The binder covered a surface of a DUF1311 domain-containing protein from Sphingomonadaceae where helices met loops. The helices offered mostly aliphatic and aromatic side chains, and the loops offered polar groups and exposed backbone. The binder was a nanobody of 116 residues. Every structure and binding effect described here was predicted by computer, and none was measured.

Target sequence: MPAVIFIMAIQAAIAGPPQDTTEGCNDKYGTAALSSCYSEHAESWKRRVIAAYPIALDHTKGRQRDALKRAQDAWLKYRAASCEFYELEQGSIHFIWGAYCMLDLTRRRALELEEYVQP

Starting nanobody: EVKLVESGGGLVQPGGSLRLSCAASGSILRFFLMGWYRQTPGKQRDLVADIDDGGSTDYGDSVKGRFTISRDNTKNTVYLQMNSLKPEDTAVYYCYGLDGPSKVYWGQGTQVTVSS

Predicted starting complex, target first:
Amino acid sequence: MPAVIFIMAIQAAIAGPPQDTTEGCNDKYGTAALSSCYSEHAESWKRRVIAAYPIALDHTKGRQRDALKRAQDAWLKYRAASCEFYELEQGSIHFIWGAYCMLDLTRRRALELEEYVQP
Amino acid sequence: EVKLVESGGGLVQPGGSLRLSCAASGSILRFFLMGWYRQTPGKQRDLVADIDDGGSTDYGDSVKGRFTISRDNTKNTVYLQMNSLKPEDTAVYYCYGLDGPSKVYWGQGTQVTVSS
């Protein structure tokens, strides 16, 4: 492709948050139902983060424990900012991308914490 | 391979109408959302319209009341009826479709030119 076409194709080719799972939401029709499904599943993953984090802390001490606390605080700020970025997209897609971003980032963090504390 | 193919662009006089179509080919079950962006060289892309698989629509402010988006879910096809065209509507119009939560497919674009 010529450089001009490549520039325009890049500008037109935006993508949402990395897709890793659909969480069984593919049977929903309409943006509102889809985003609600992602939000409901995100709440379930949030509960798993809340459960796993204090257990991970109990497996750490000293400087490692302090680093885990800082990592959790940074993760909360990162999730908020990253998902705000997607929520600001034009058109109806922002409802889907915002809700999915929350689901995906929260799920990944829960799995990270749970993986650390498993025998 | 999934491809989106736009058609219906062209040259039209101010006040005229055009109808754009965008059809998906390949193995895709259903787009959650389909729509159109437009872009002129050196400017940001603008939302024109989108429509979800339940039929709910959204429009850019500059096209509300003049453009109508519709879709045929059985064909994974979206249409854009453009009425009362103005020179400001001159742009490359890109179709898109959201497959899954974040995967976006884009068309190659079709030129719309509104000029005397």

Residues are numbered sequentially along each chain, without an antibody numbering scheme. Each trial edited the nanobody and was compared with the working design, the best one up to that point.

The first trial combined G54A in CDR2 with S102M in CDR3, and binding was predicted to improve. The binder's Ser102 had lain against target Gly16 and Pro17, hydrogen bonding to the Pro17 backbone. Methionine instead reached target Tyr86, Trp97 and Tyr100, an aromatic cluster suited to a flexible, nonpolar side chain. The new Ala54 only grazed target Tyr29 and Gly30, so methionine seemed the likelier contributor, though the edits were not separated. Both entered the working design.

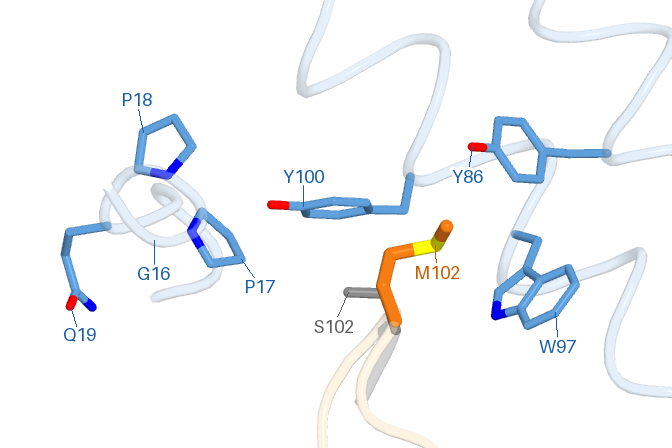
S102M with target Gly16, Pro17, Tyr86, Trp97 and Tyr100; in the close-ups, the old side chain is gray, the new one orange and the target's residues blue. Here and below, any dashes link polar atoms that lie close in one sampled model; some don't hold up in repeat predictions, and the text doesn't count them.

In the P101L variant, the modelled interaction was greatly weakened. This CDR3 proline had rested against target Thr22, Tyr38 and Tyr100, with a backbone hydrogen bond to Trp97. Leucine merely brushed target Asp20, the binder shifted, and its Met102 lost target Tyr86. The compact proline ring probably fitted the site and held the loop in shape, and it stayed.

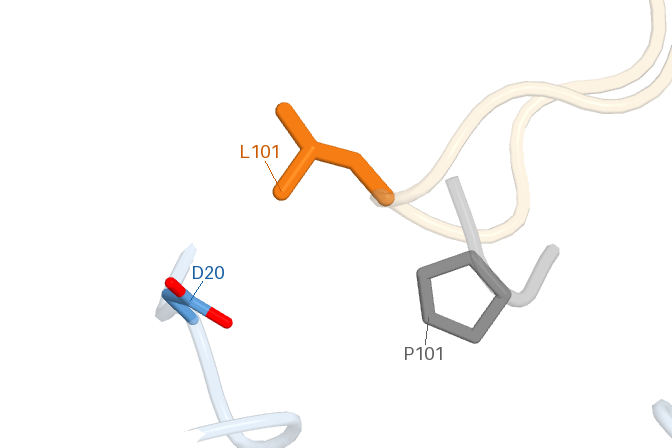
P101L near target Asp20, with the old binder laid onto the new pose.

The thing to know about P101V with M102S was that it weakened predicted binding. Valine kept proline's contacts with target Tyr38, Tyr100 and Trp97, and traded Thr22 for Pro17 and Gln19. Serine, however, left the aromatic cluster and only skimmed the target's N-terminal stretch. That lost packing may explain the result, although valine could have shared the blame. Neither edit was kept.

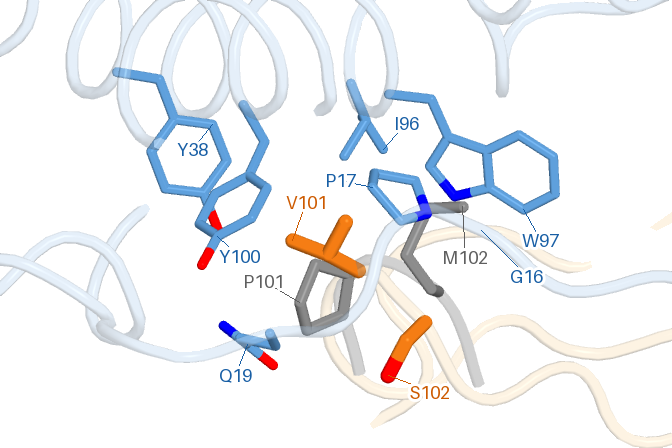
P101V and M102S with target Pro17, Gln19, Tyr38, Trp97 and Tyr100, the old binder laid onto the new pose.

If L33A were made in CDR1, the next trial suggested, binding would probably be severely compromised. Leucine had nestled against target Ser92 and Ile93, whereas alanine hardly reached Thr31 and Ser92. The binder's Tyr96 picked up contact with target Ile93, but apparently could not replace leucine's nonpolar bulk. Leucine was retained.

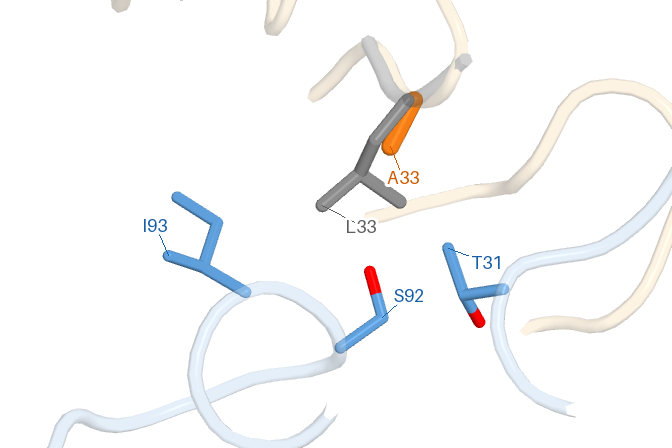
L33A with target Thr31, Ser92 and Ile93.

With D53Y and A54M in CDR2, the computed interaction was weakened. The binder's Asp53 had touched target Tyr29 and hydrogen bonded to the Gly30 backbone. Tyrosine kept only the Tyr29 contact, while methionine lay against both residues. The binder's Arg30 also lost its bond to the target Lys28 backbone. Extra bulk seemed a poor exchange for hydrogen bonds along this loop, and the pair was dropped.

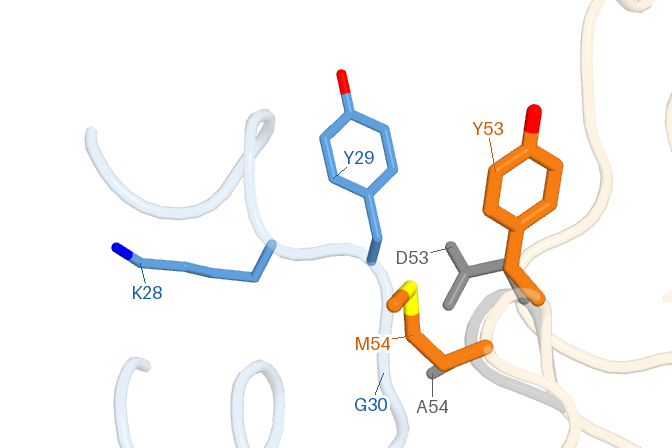
D53Y and A54M with target Lys28, Tyr29 and Gly30.

The thing to know about L98F with G100P, both in CDR3, was that it strengthened the predicted interaction. Phenylalanine kept leucine's contacts with target Ile93 and Ile96 and added Trp97. Proline met target Leu34, where glycine had made no lasting contact, and may have stiffened the loop. The binder's Phe32 gained target Gly30, Thr31 and Ile96, although its Arg30 lost hydrogen bonds to the backbone of target Asn26 and Lys28. Broader hydrophobic coverage plausibly outweighed that loss, and both edits were carried forward.

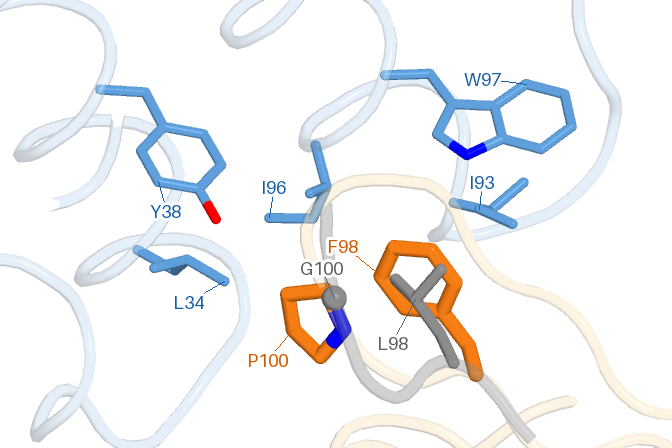
L98F and G100P with target Leu34, Tyr38, Ile93, Ile96 and Trp97.

Were L33H and P101Y made together, binding would probably suffer badly. The binder could not be placed reliably, so there were no new contacts to interpret. Both edits put aromatic rings where aliphatic side chains had fitted, beside target Ile93 and Tyr38 respectively, and either might have been responsible. The working design stood.

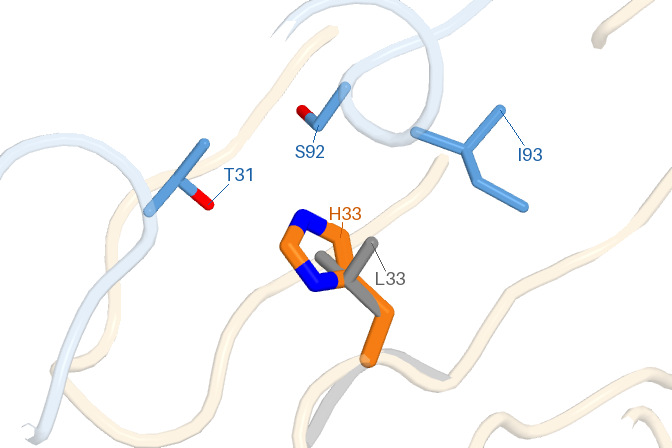
L33H with target Thr31, Ser92 and Ile93, the variant laid onto the earlier design's pose.

In the P100Y variant, predicted binding was much weaker. Proline had touched only target Leu34. Tyrosine reached that residue plus Thr22, Cys25, Asn26 and Tyr38, and hydrogen bonded to Thr22, while the binder's Arg30 regained its bonds. Yet the binder's Phe32 was drawn away from target Gly30, Thr31 and Ile96. A residue can apparently gain contacts at too great a cost to its neighbors, so proline remained.

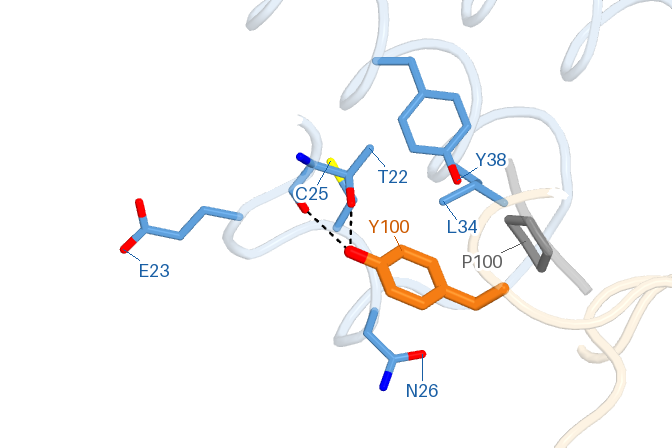
P100Y with target Thr22, Cys25, Asn26, Leu34 and Tyr38, the old binder laid onto the new pose.

The thing to know about D50M with M102F was that it sharply weakened the modelled interaction. Phenylalanine met the same three target aromatics as Met102. The clearer change was in CDR2, where Asp50 had hydrogen bonded to both the side chain and backbone of target Ser92. Methionine there touched only target Gly91, and the framework's Tyr37 lost its bond to target Gln90. The binder's Asp58 found the Ser92 backbone, but losing the original polar anchor probably mattered more. Both edits were discarded.

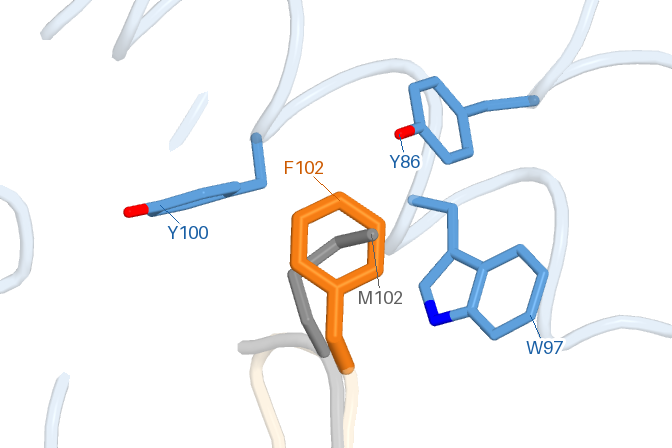
M102F with target Tyr86, Trp97 and Tyr100.

If L33A were paired with F98I, binding would be expected to fall steeply. The binder's Ala33 still touched target Ile93 but no longer Ser92. Its Ile98 only grazed target Ile96, where phenylalanine had covered Ile93, Ile96 and Trp97. L33A had already been costly alone, so the share due to F98I was unclear. Neither was adopted.

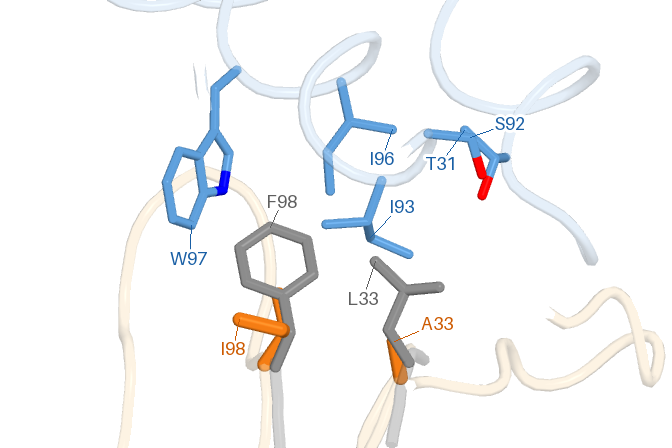
F98I and L33A with target Thr31, Ser92, Ile93, Ile96 and Trp97.

In the variant carrying L33E and P100T, the predicted interaction was greatly weakened, and no trustworthy binding arrangement emerged. A charge beside target Ile93 would be costly to bury, and threonine would lack proline's rigidity beside target Leu34, but these remained guesses. The working design was unchanged.

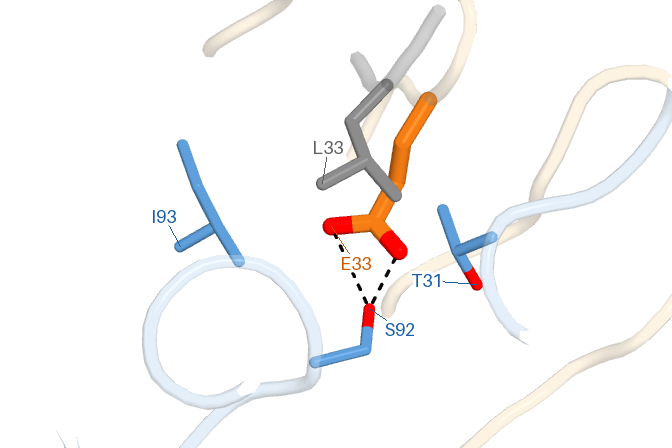
L33E with target Thr31, Ser92 and Ile93.

The thing to know about Y96L, at the base of CDR3, was that it strengthened computed binding. Tyrosine had made no persistent contact in the working design, whereas leucine settled against target Ile93. Its branched side chain probably completed a hydrophobic enclosure begun by the binder's Leu33 and Phe98. This edit joined the working design.

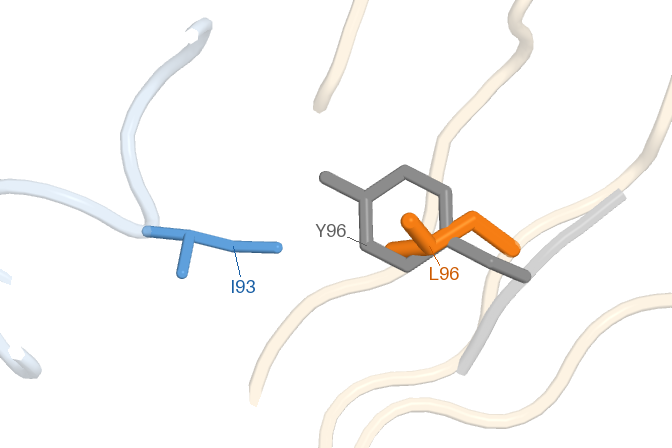
Y96L with target Ile93.

If F98G were made, binding would probably be compromised. Removing the ring gave up contact with target Ile93, Ile96 and Trp97, and the binder's Leu96 lost Ile93 too. The binder's Val104 reached target Trp97, apparently without making up the difference. Phenylalanine seemed both to cover the helix and to support its neighbor, and it was kept.

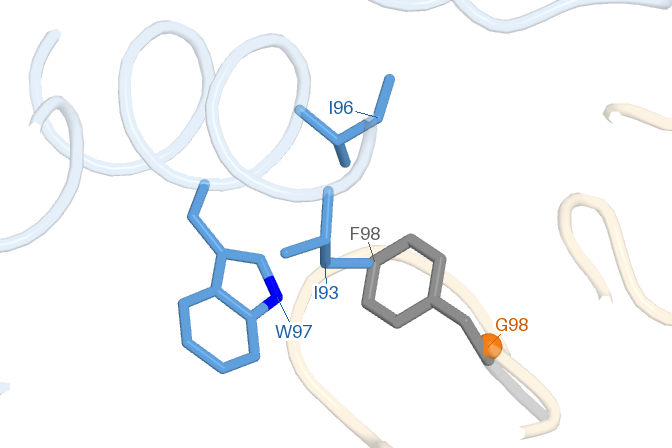
F98G with target Ile93, Ile96 and Trp97.

With P101N and M102E, the modelled interaction was far weaker. Asparagine held none of proline's contacts. Glutamate hydrogen bonded to target Tyr38 and touched Tyr100, but lost Tyr86 and Trp97, including the backbone bond that Met102 by then made to Trp97. The binder's Phe32 again left target Gly30, Thr31 and Ile96. This polar pair seemed ill suited to an aromatic surface and was set aside.

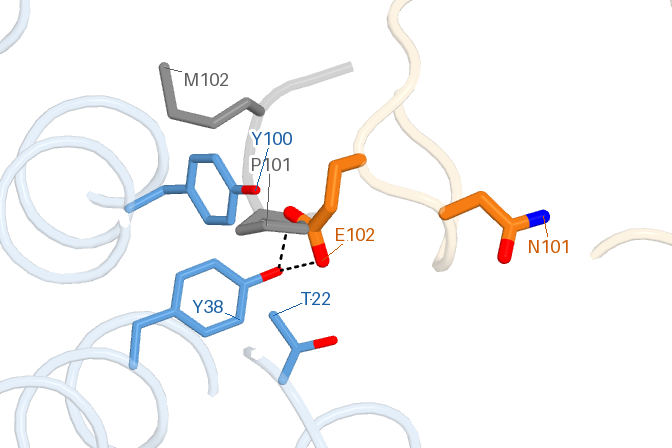
M102E and P101N with target Thr22, Tyr38 and Tyr100, the old binder laid onto the new pose.

The thing to know about L33V with M102I was that it weakened predicted binding. Valine kept target Ile93 but lost Ser92, while isoleucine kept only Tyr100 of the aromatic cluster. Both were still hydrophobic, which suggested that reach and shape also counted. Neither was carried forward.

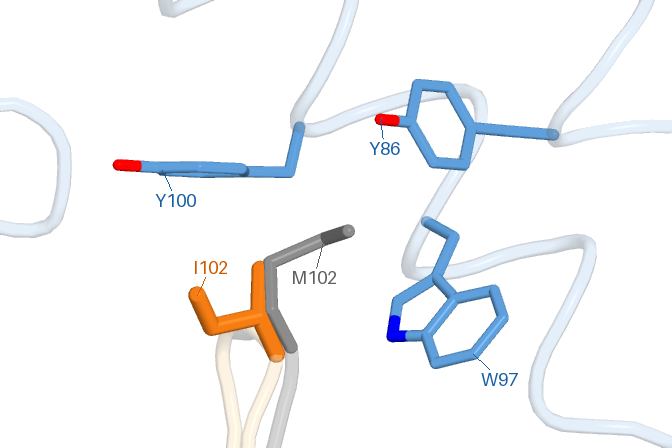
M102I with target Tyr86, Trp97 and Tyr100.

Were D53S and M102S made, binding would probably decline. The binder's Ser53 preserved the hydrogen bond to target Gly30 but lost contact with Tyr29. Its Ser102 left the aromatic cluster and bonded to the backbone of target Gly16 and Pro17. Those bonds apparently did not repay the packing lost at the two sites, and the working design stood.

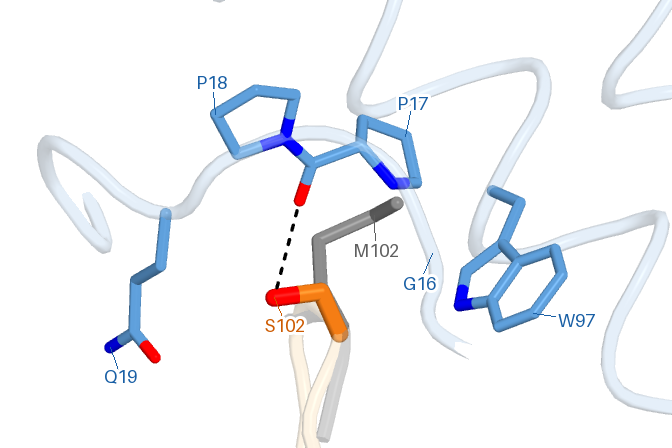
M102S with target Gly16, Pro17 and Trp97, the old binder laid onto the new pose.

In the D50E and D52S variant, the computed interaction was greatly weakened. Glutamate kept both hydrogen bonds to target Ser92, but serine gave up the two that Asp52 had made to target Thr31. The binder's Leu33 also lost target Ser92, and its Leu47 lost packing against Gln90 and Gly91. The missing bonds, crowding by the longer glutamate, or both could have been the cause. Both aspartates stayed.

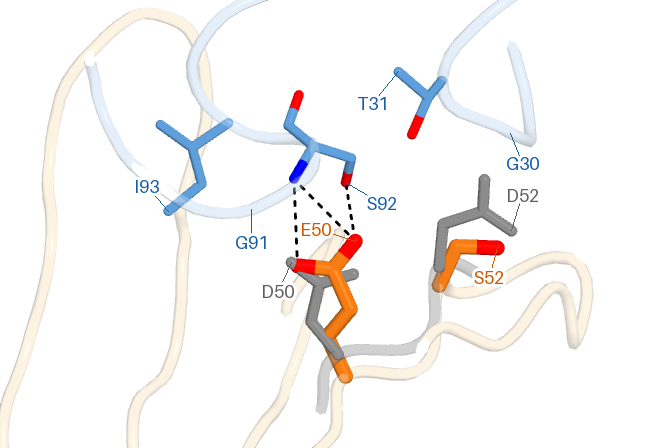
D50E and D52S with target Gly30, Thr31, Gly91, Ser92 and Ile93.

The thing to know about F32Y with A54F was that it severely weakened predicted binding. The binder's Phe32 had lain against target Gly30, Thr31, Leu34 and Ile96. Tyrosine kept only Leu34 of these and hydrogen bonded to the backbone of target Asn26 and Lys28, while the new Phe54 met target Tyr29. The hydroxyl may have pulled the ring from its seat, though added bulk at position 54 could also have hurt. The pair was rejected.

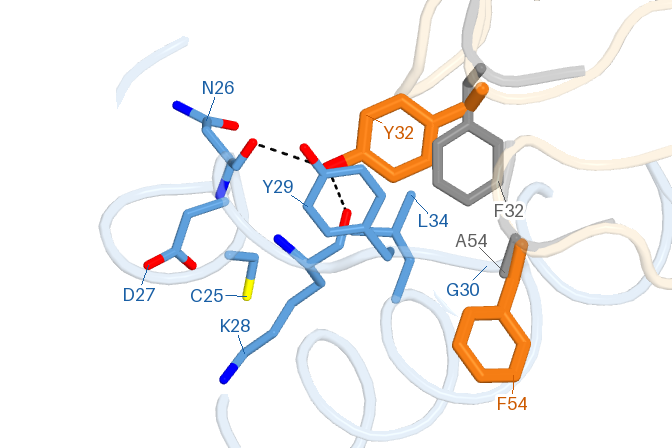
F32Y and A54F with target Asn26, Lys28, Tyr29, Gly30 and Leu34.

The best design overall carried G54A, Y96L, L98F, G100P and S102M. It was predicted to bind far better than the starting nanobody, with a confidently modelled interface.

Final nanobody: EVKLVESGGGLVQPGGSLRLSCAASGSILRFFLMGWYRQTPGKQRDLVADIDDAGSTDYGDSVKGRFTISRDNTKNTVYLQMNSLKPEDTAVYYCLGFDPPMKVYWGQGTQVTVSS

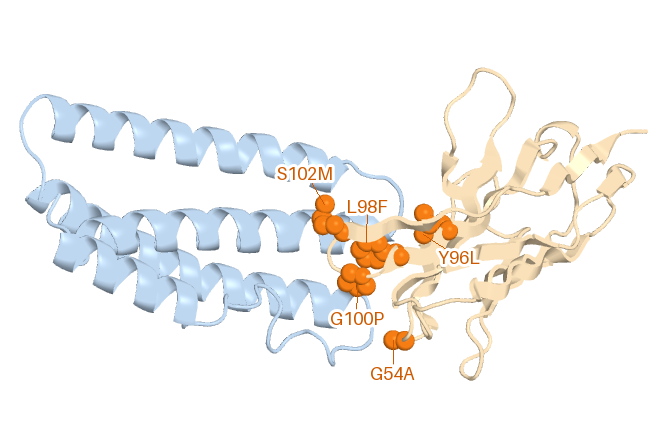
The whole final complex, with the target pale blue, the binder pale orange and side chains that differ from the start as orange spheres.

Against this target, the predictions favored well-fitted hydrophobic side chains on the helices. The binder's Leu33, Leu96 and Phe98 surrounded target Ile93, with Phe98 extending to Ile96 and Trp97. Its Phe32 and Pro100 covered target Leu34, its compact Pro101 met target Tyr38 and Tyr100, and its flexible Met102 spanned target Tyr86, Trp97 and Tyr100.

For polar contacts, the predictions favored short aspartates at binder positions 50, 52 and 53, bonding to target Ser92, Thr31 and Gly30 respectively, while the framework's Tyr37, Arg45 and Leu47 held target Gln90. They disfavored shrinking binder position 33 or 98 and replacing either CDR3 proline with something bulkier. Variants with polar residues at 33, 101 or 102, or large ones at 54, also fared worse, though always alongside another edit. Added hydrogen bonds brought no predicted gain when they came at the expense of the hydrophobic fit.